User: What surface does this minibinder cover on its target, a DUF3224 domain-containing protein from Sphingomonadaceae?

Target: MTDRRNVTGVWYGRWSSPNPYVAPNSFIATLQERASRVSGSVTEADRQDGTILRSTIDGARAGGRIQFMKQYDGGRLSHTVAYAGTINGAGTEILGTFQFSRYAGDFVMTRETFSADELSEEQATDREVELTPR

Starting binder: MRRRRRRRRRVRLEFYRDGRVEIIVYGPISEQQYIALRLLLEAFYRGEITRKQLRRAVRIVLRDVERLFR

Here is the predicted structure of the unmutated complex.
Amino acid sequence: MTDRRNVTGVWYGRWSSPNPYVAPNSFIATLQERASRVSGSVTEADRQDGTILRSTIDGARAGGRIQFMKQYDGGRLSHTVAYAGTINGAGTEILGTFQFSRYAGDFVMTRETFSADELSEEQATDREVELTPR
Amino acid sequence: MRRRRRRRRRVRLEFYRDGRVEIIVYGPISEQQYIALRLLLEAFYRGEITRKQLRRAVRIVLRDVERLFR
């Protein structure tokens, strides 16, 4: 069983690019994984004015490989960014690349190590917070 | 039996009965860390993460992660 690499949970992320028009930034990702499908949301601060940008996640994980699309919600930004990465054996770090149009760069996502009890609790808690906002 | 004592706490979270939370950080933080804490609060207030998830993520944000991006 590969539950250590199940990506359900809260991740702290950062990205960077050698392209000077792609400023580095931080983000918080809340991911859910069921049957190898990955969904969730990302929040980040708009570097232009500090307001919160939101996006949704849709993708998949197979073993130590994950890929997903991040779709901005249509506020100031509305495009899609492709992410692909590798999850370490402890399930605490994802390293990879992103691409949007001609722009590309690197990202990292990090979370704490879980004990077996904590991992089970984290996955149950994700089900409990899966609520429609209506 | 478990002893987590002498580590100086850099952060304290206060949860109020009305649902508010305060994150109290002792000492300086970087702009990136401050932004990440704001993002975590937003996720919490939107109901996307639990108190436990918030506590854990705050610790990760306040660790020095600059090694991950040099």

Advisor: It lies across strands bearing the target's Val10, Tyr12, Ile28 and Arg54, and reaches an acidic stretch from Glu112 to Glu122. All structures and binding outcomes here are computed, not measured. Each round edits the parent, meaning the best binder so far.

User: Binder Ala36 touches target Tyr12, and binder Leu40 touches target Ile28. Are A36P and L40H worth keeping?

Advisor: No, predicted binding declines sharply, and no reliable pose emerges. Proline may distort the first helix, or histidine may suit the greasy Ile28 poorly.

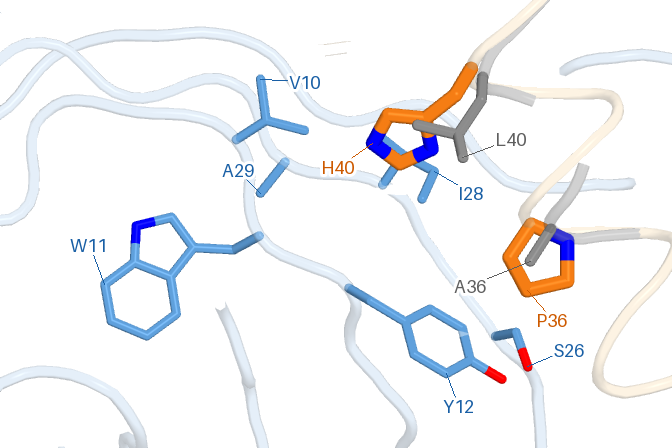
A36P and L40H on the parent's pose, with old side chains gray, new ones orange, and target residues, including Tyr12 and Ile28, blue. Here and below, any dashes link polar atoms that lie close in one sampled model; the text follows the consensus of the predictions, so the two can differ.

User: Binder Thr50 touches target Thr125, Gln53 meets target Val10 and hydrogen-bonds to Glu122, and Arg59 pairs with target Glu112. Do T50V, Q53T and R59K gain affinity?

Advisor: No, they greatly reduce predicted affinity. The binder's placement is uncertain, so contacts cannot explain the loss, though threonine may be too short to reach Glu122.

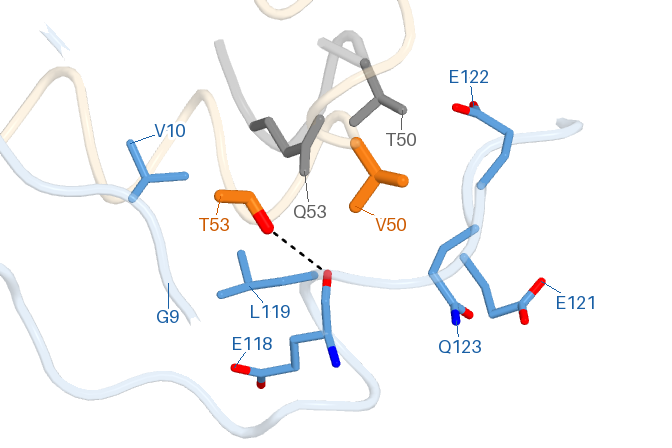
Q53T and T50V with target Val10, Glu121 and Glu122.

User: Binder Leu39 nestles against target Phe27, Ile28, Thr43 and Glu44, while binder Glu48 pairs with target Arg54. After L39F and E48R, does binding go down?

Advisor: Yes, it is predicted to fall steeply, leaving no dependable pose. The charge reversal probably repels Arg54, and the ring may fit poorly.

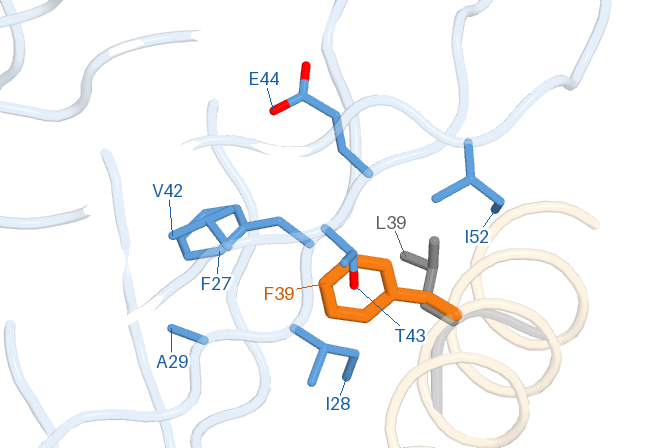
L39F on the parent's pose, with target Phe27, Ile28 and Thr43.

User: A36L, L39W and R46Y replace the binder's alanine on target Tyr12, that same leucine, and an arginine against target Arg54. Stronger or weaker?

Advisor: Much weaker in the prediction, with no trustworthy placement. The added bulk may keep the first helix from seating, but no single edit can be blamed.

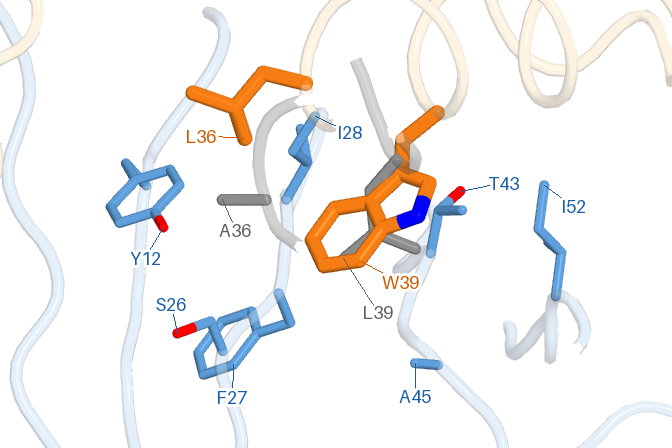
L39W and A36L with target Tyr12, Phe27 and Ile28.

User: Binder Lys52 forms a salt bridge with target Glu121, and binder Val61 touches target Tyr12. Do K52Q and V61L make a stronger binder than the parent, or a weaker one?

Advisor: A far weaker one, as modelled. Leu61 still touches Tyr12, but the binder moves and Gln52 hydrogen-bonds to target Gln123. Links to target Glu118, Glu121 and Glu122 disappear, suggesting that this acidic helix is an important anchor.

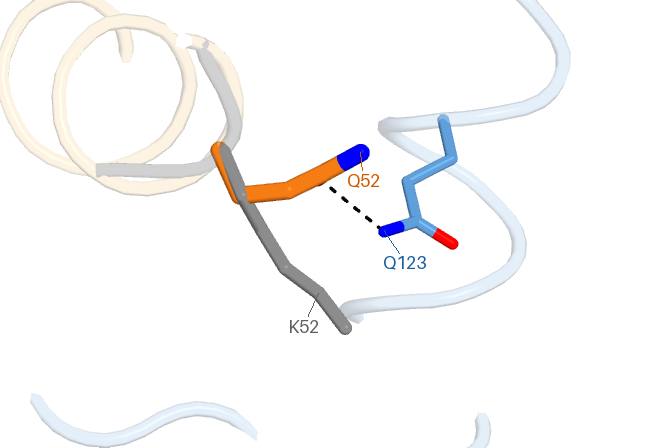
K52Q beside target Gln123, with the parent laid onto the new pose.

User: E48V and R59N replace the binder's salt-bridge partners for target Arg54 and Glu112. Tighter, looser or the same?

Advisor: Looser, by prediction. In a shifted pose, Val48 touches target Thr30 and Asn59 hydrogen-bonds to target Glu122. New salt bridges elsewhere apparently fail to make up for the original pair.

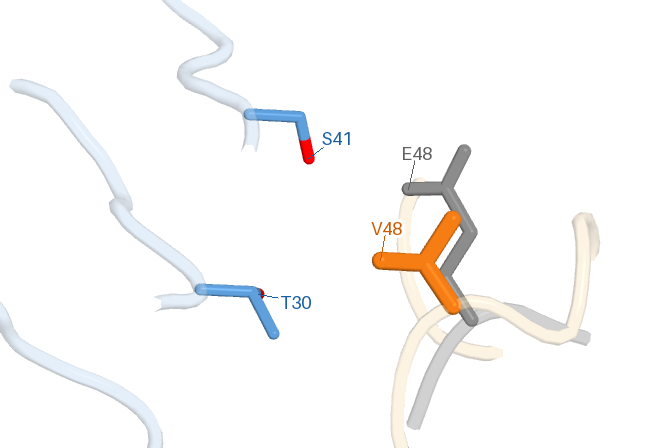
E48V near target Thr30 and Ser41, with the parent laid onto the new pose.

User: Binder Arg46 rests against target Arg54 despite their like charges. Is R46W worth adopting?

Advisor: No, computed binding declines greatly. Tryptophan still touches Arg54, but the binder repositions and loses contacts with target Val108, Thr110 and Glu112. A large ring here may disturb the wider fit.

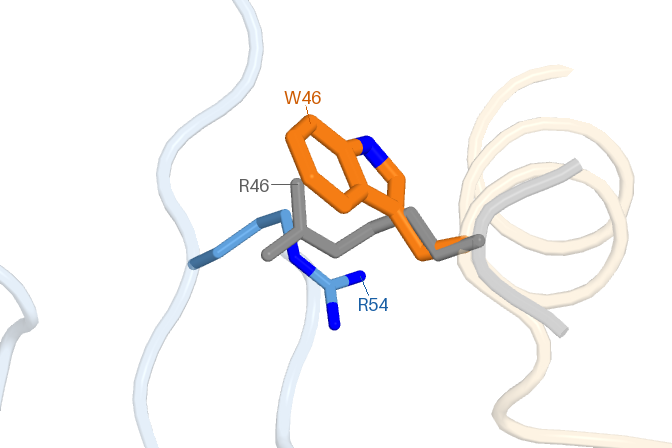
R46W beside target Arg54, with the parent laid onto the new pose.

User: Binder Phe69 lies on target Arg14, Trp15 and Val108. Does F69Q raise affinity when paired with L39F, at the leucine touching target Phe27?

Advisor: No, predicted affinity drops. Phe39 trades target Phe27 for Ile52, Gln69 makes no lasting contact, and binder Glu48 loses its salt bridge. Either edit could be responsible.

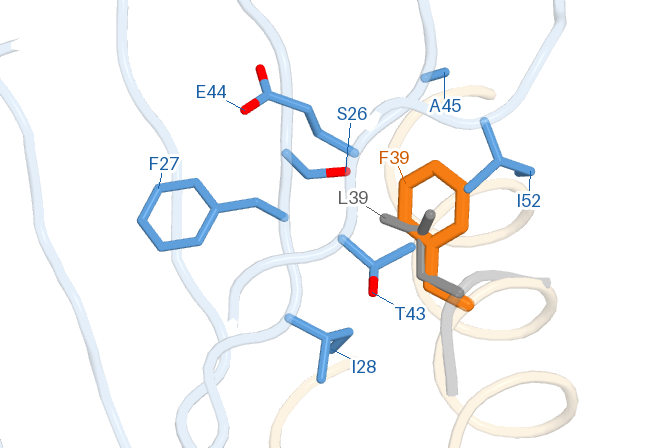
L39F among target Phe27, Ile28, Thr43 and Ile52.

User: Binder Glu22 has no stable target contact, while binder Ile60 touches target Tyr12, Thr110, Arg111 and Glu112. Does binding fall after E22D and I60L?

Advisor: Yes, it is expected to fall. Leu60 loses Tyr12, and binder Arg63 replaces Arg59 as the partner of target Glu112. Leucine's different branching may fit less well, though E22D could contribute.

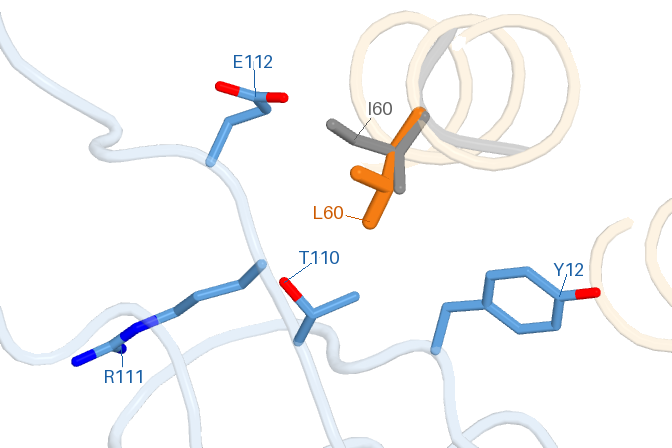
I60L near target Tyr12, Thr110 and Glu112, with the parent laid onto the new pose.

User: Binder Glu42 only grazes target Ile52, and binder Phe69 covers the patch around target Trp15. With E42Y and F69L, is binding stronger or weaker?

Advisor: Stronger, as predicted, so both edits enter the parent. Tyr42 lies against target Thr43, Ile52 and Arg54, while Leu69 finds no steady partner. The new ring's packing is the likelier cause, but the pairing leaves that unproven.

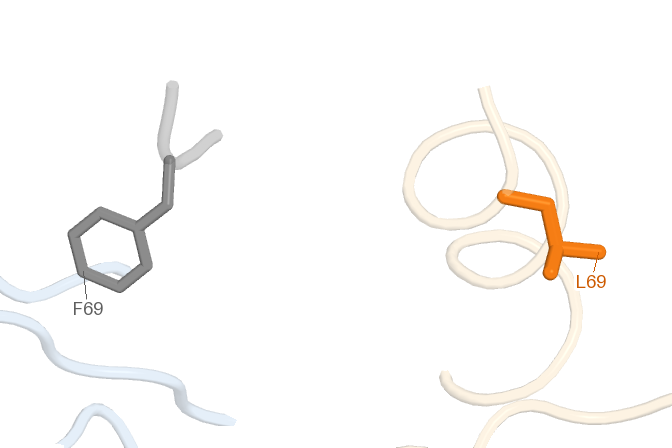
F69L, with the parent laid onto the new pose and no target residue near enough to draw.

User: Binder Ile60 still sits between target Tyr12 and the stretch from Thr110 to Glu112. Is the I60T variant a stronger binder than the parent, or a weaker one?

Advisor: A stronger one in the model, and it becomes the parent. Thr60 keeps Tyr12 and Thr110, while binder Arg56 gains a hydrogen bond to the backbone of target Glu112. Unlike leucine, threonine shares isoleucine's beta branching, and its smaller, polar side chain may suit the edge of this charged loop.

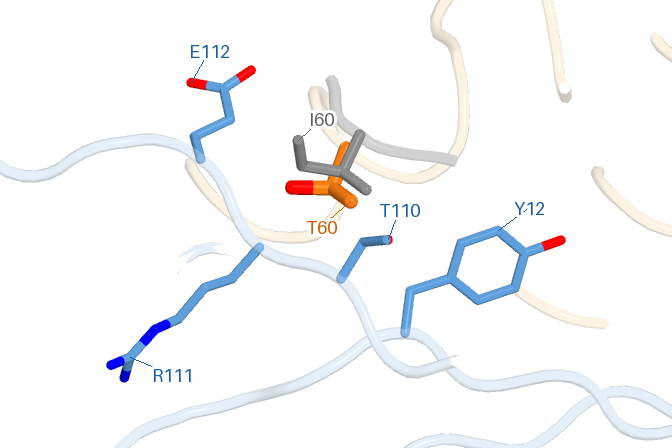
I60T with target Tyr12, Thr110, Arg111 and Glu112.

User: Binder Ala36, Glu48 and Arg59 meet target Tyr12, Arg54 and Glu112, respectively. What is the verdict on A36N, E48D and R59M?

Advisor: Much looser predicted binding. The pose changes: Asn36 hydrogen-bonds to target Tyr12 and Ser26, Asp48 skims target Thr30 and Ser41, and Met59 touches target Phe114 and Glu118. Lost salt bridges to target Arg54, Glu112 and Glu121 probably outweigh the gains.

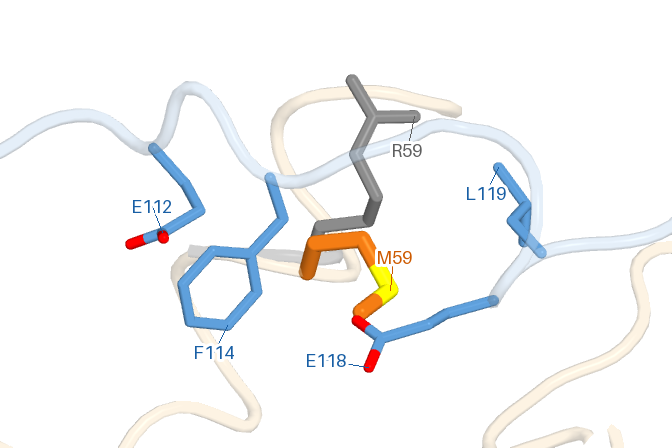
R59M near target Glu112, Phe114 and Glu118, with the parent laid onto the new pose.

User: Binder Tyr42 contacts target Thr43, Ile52 and Arg54, whereas binder Glu66 has no regular partner. Do Y42F and E66Q improve affinity?

Advisor: No, predicted affinity is about unchanged, so the parent stays. Phe42 keeps the same neighbours, and Gln66 reaches target Arg14. The ring seems to matter more than its hydroxyl.

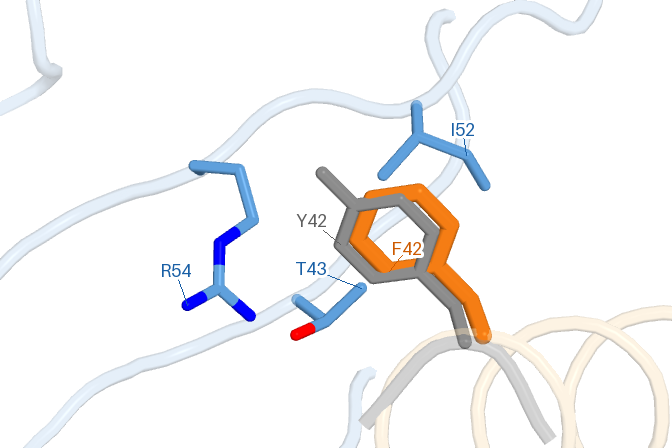
Y42F with target Thr43, Ile52 and Arg54.

User: R46S removes the binder's positive charge beside target Arg54. Does binding go down?

Advisor: No, computed binding stays roughly level, and the edit is not carried forward. Serine makes no persistent contact, so relief from repulsion may offset lost packing. This suggests tryptophan's trouble here comes from its bulk.

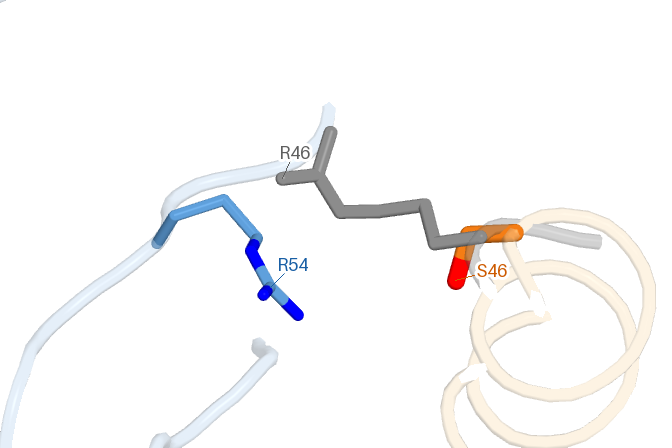
R46S with target Arg54.

User: Binder Leu39 now touches target Phe27, Ile28, Thr43, Glu44 and Ala45. Stronger or weaker with L39Y?

Advisor: Far weaker, by prediction. Tyrosine keeps those neighbours and hydrogen-bonds to the Ala45 backbone, but the binder shifts and loses bonds to target Glu121 and Glu122. The larger side chain plausibly levers the second helix out of place.

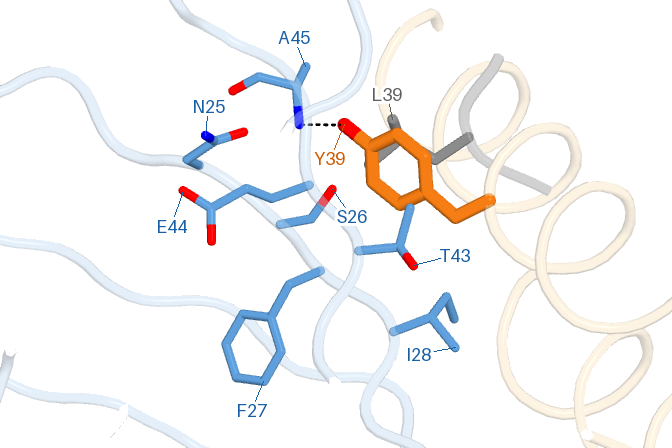
L39Y among target Phe27, Ile28, Thr43 and Ala45.

User: Binder Gln32 hydrogen-bonds to target Ser26, binder Ile35 brushes target Ala45, and binder Ala43 has no firm contact. Are Q32N, I35T and A43L tighter, looser or the same?

Advisor: Tighter, as modelled, and all three are kept. Asn32 rests on Ser26 with a backbone hydrogen bond, Thr35 remains marginal, and Leu43 reaches target Ile28 and Thr43. Binder Tyr42 also gains a hydrogen bond to target Arg54. Leucine may fill a gap, though the edits' effects cannot be separated.

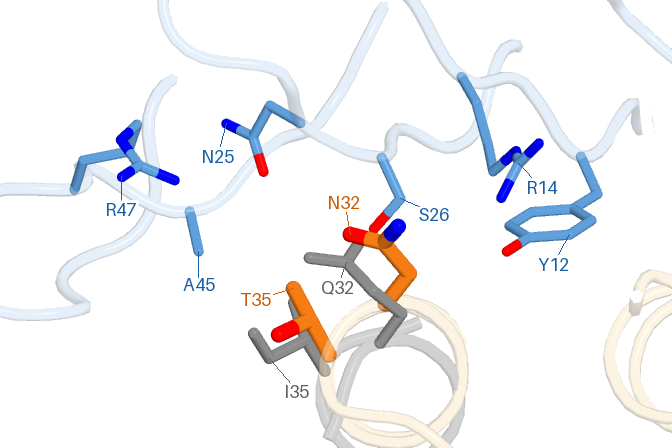
Q32N and I35T with target Asn25, Ser26 and Ala45.

User: Which design is best overall?

Advisor: The one carrying Q32N, I35T, E42Y, A43L, I60T and F69L. Its interface is confidently modelled, and its predicted binding is far better than the starting binder's.

Final binder: MRRRRRRRRRVRLEFYRDGRVEIIVYGPISENQYTALRLLLYLFYRGEITRKQLRRAVRTVLRDVERLLR

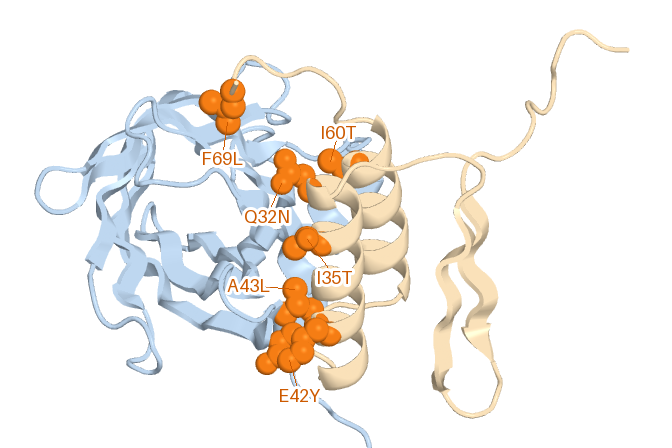
The final complex, with the target pale blue, the binder pale orange and side chains that differ from the start as orange spheres.

User: What does this target want from a binder?

Advisor: The predictions favor nonpolar packing around target Ile28 and Thr43, supplied by binder leucines at 39, 40 and 43, with an aromatic ring at 42 reaching target Ile52 and Arg54. Against target Tyr12, they favor threonine at 60 and appear to prefer a small alanine at 36. Binder Leu69 ends up on the patch around target Trp15, though that contact comes and goes.

Around this core, they favor keeping binder Glu48 opposite target Arg54, and binder Lys52, Gln53, Arg56 and Arg59 facing the target's glutamates, a lesson drawn from contacts and combined edits. Binder Arg46 seems dispensable. They argue against aromatic bulk at 39 or 46, probably against proline within the first helix, and against local gains that cost the second helix its hold on the target's acidic stretch.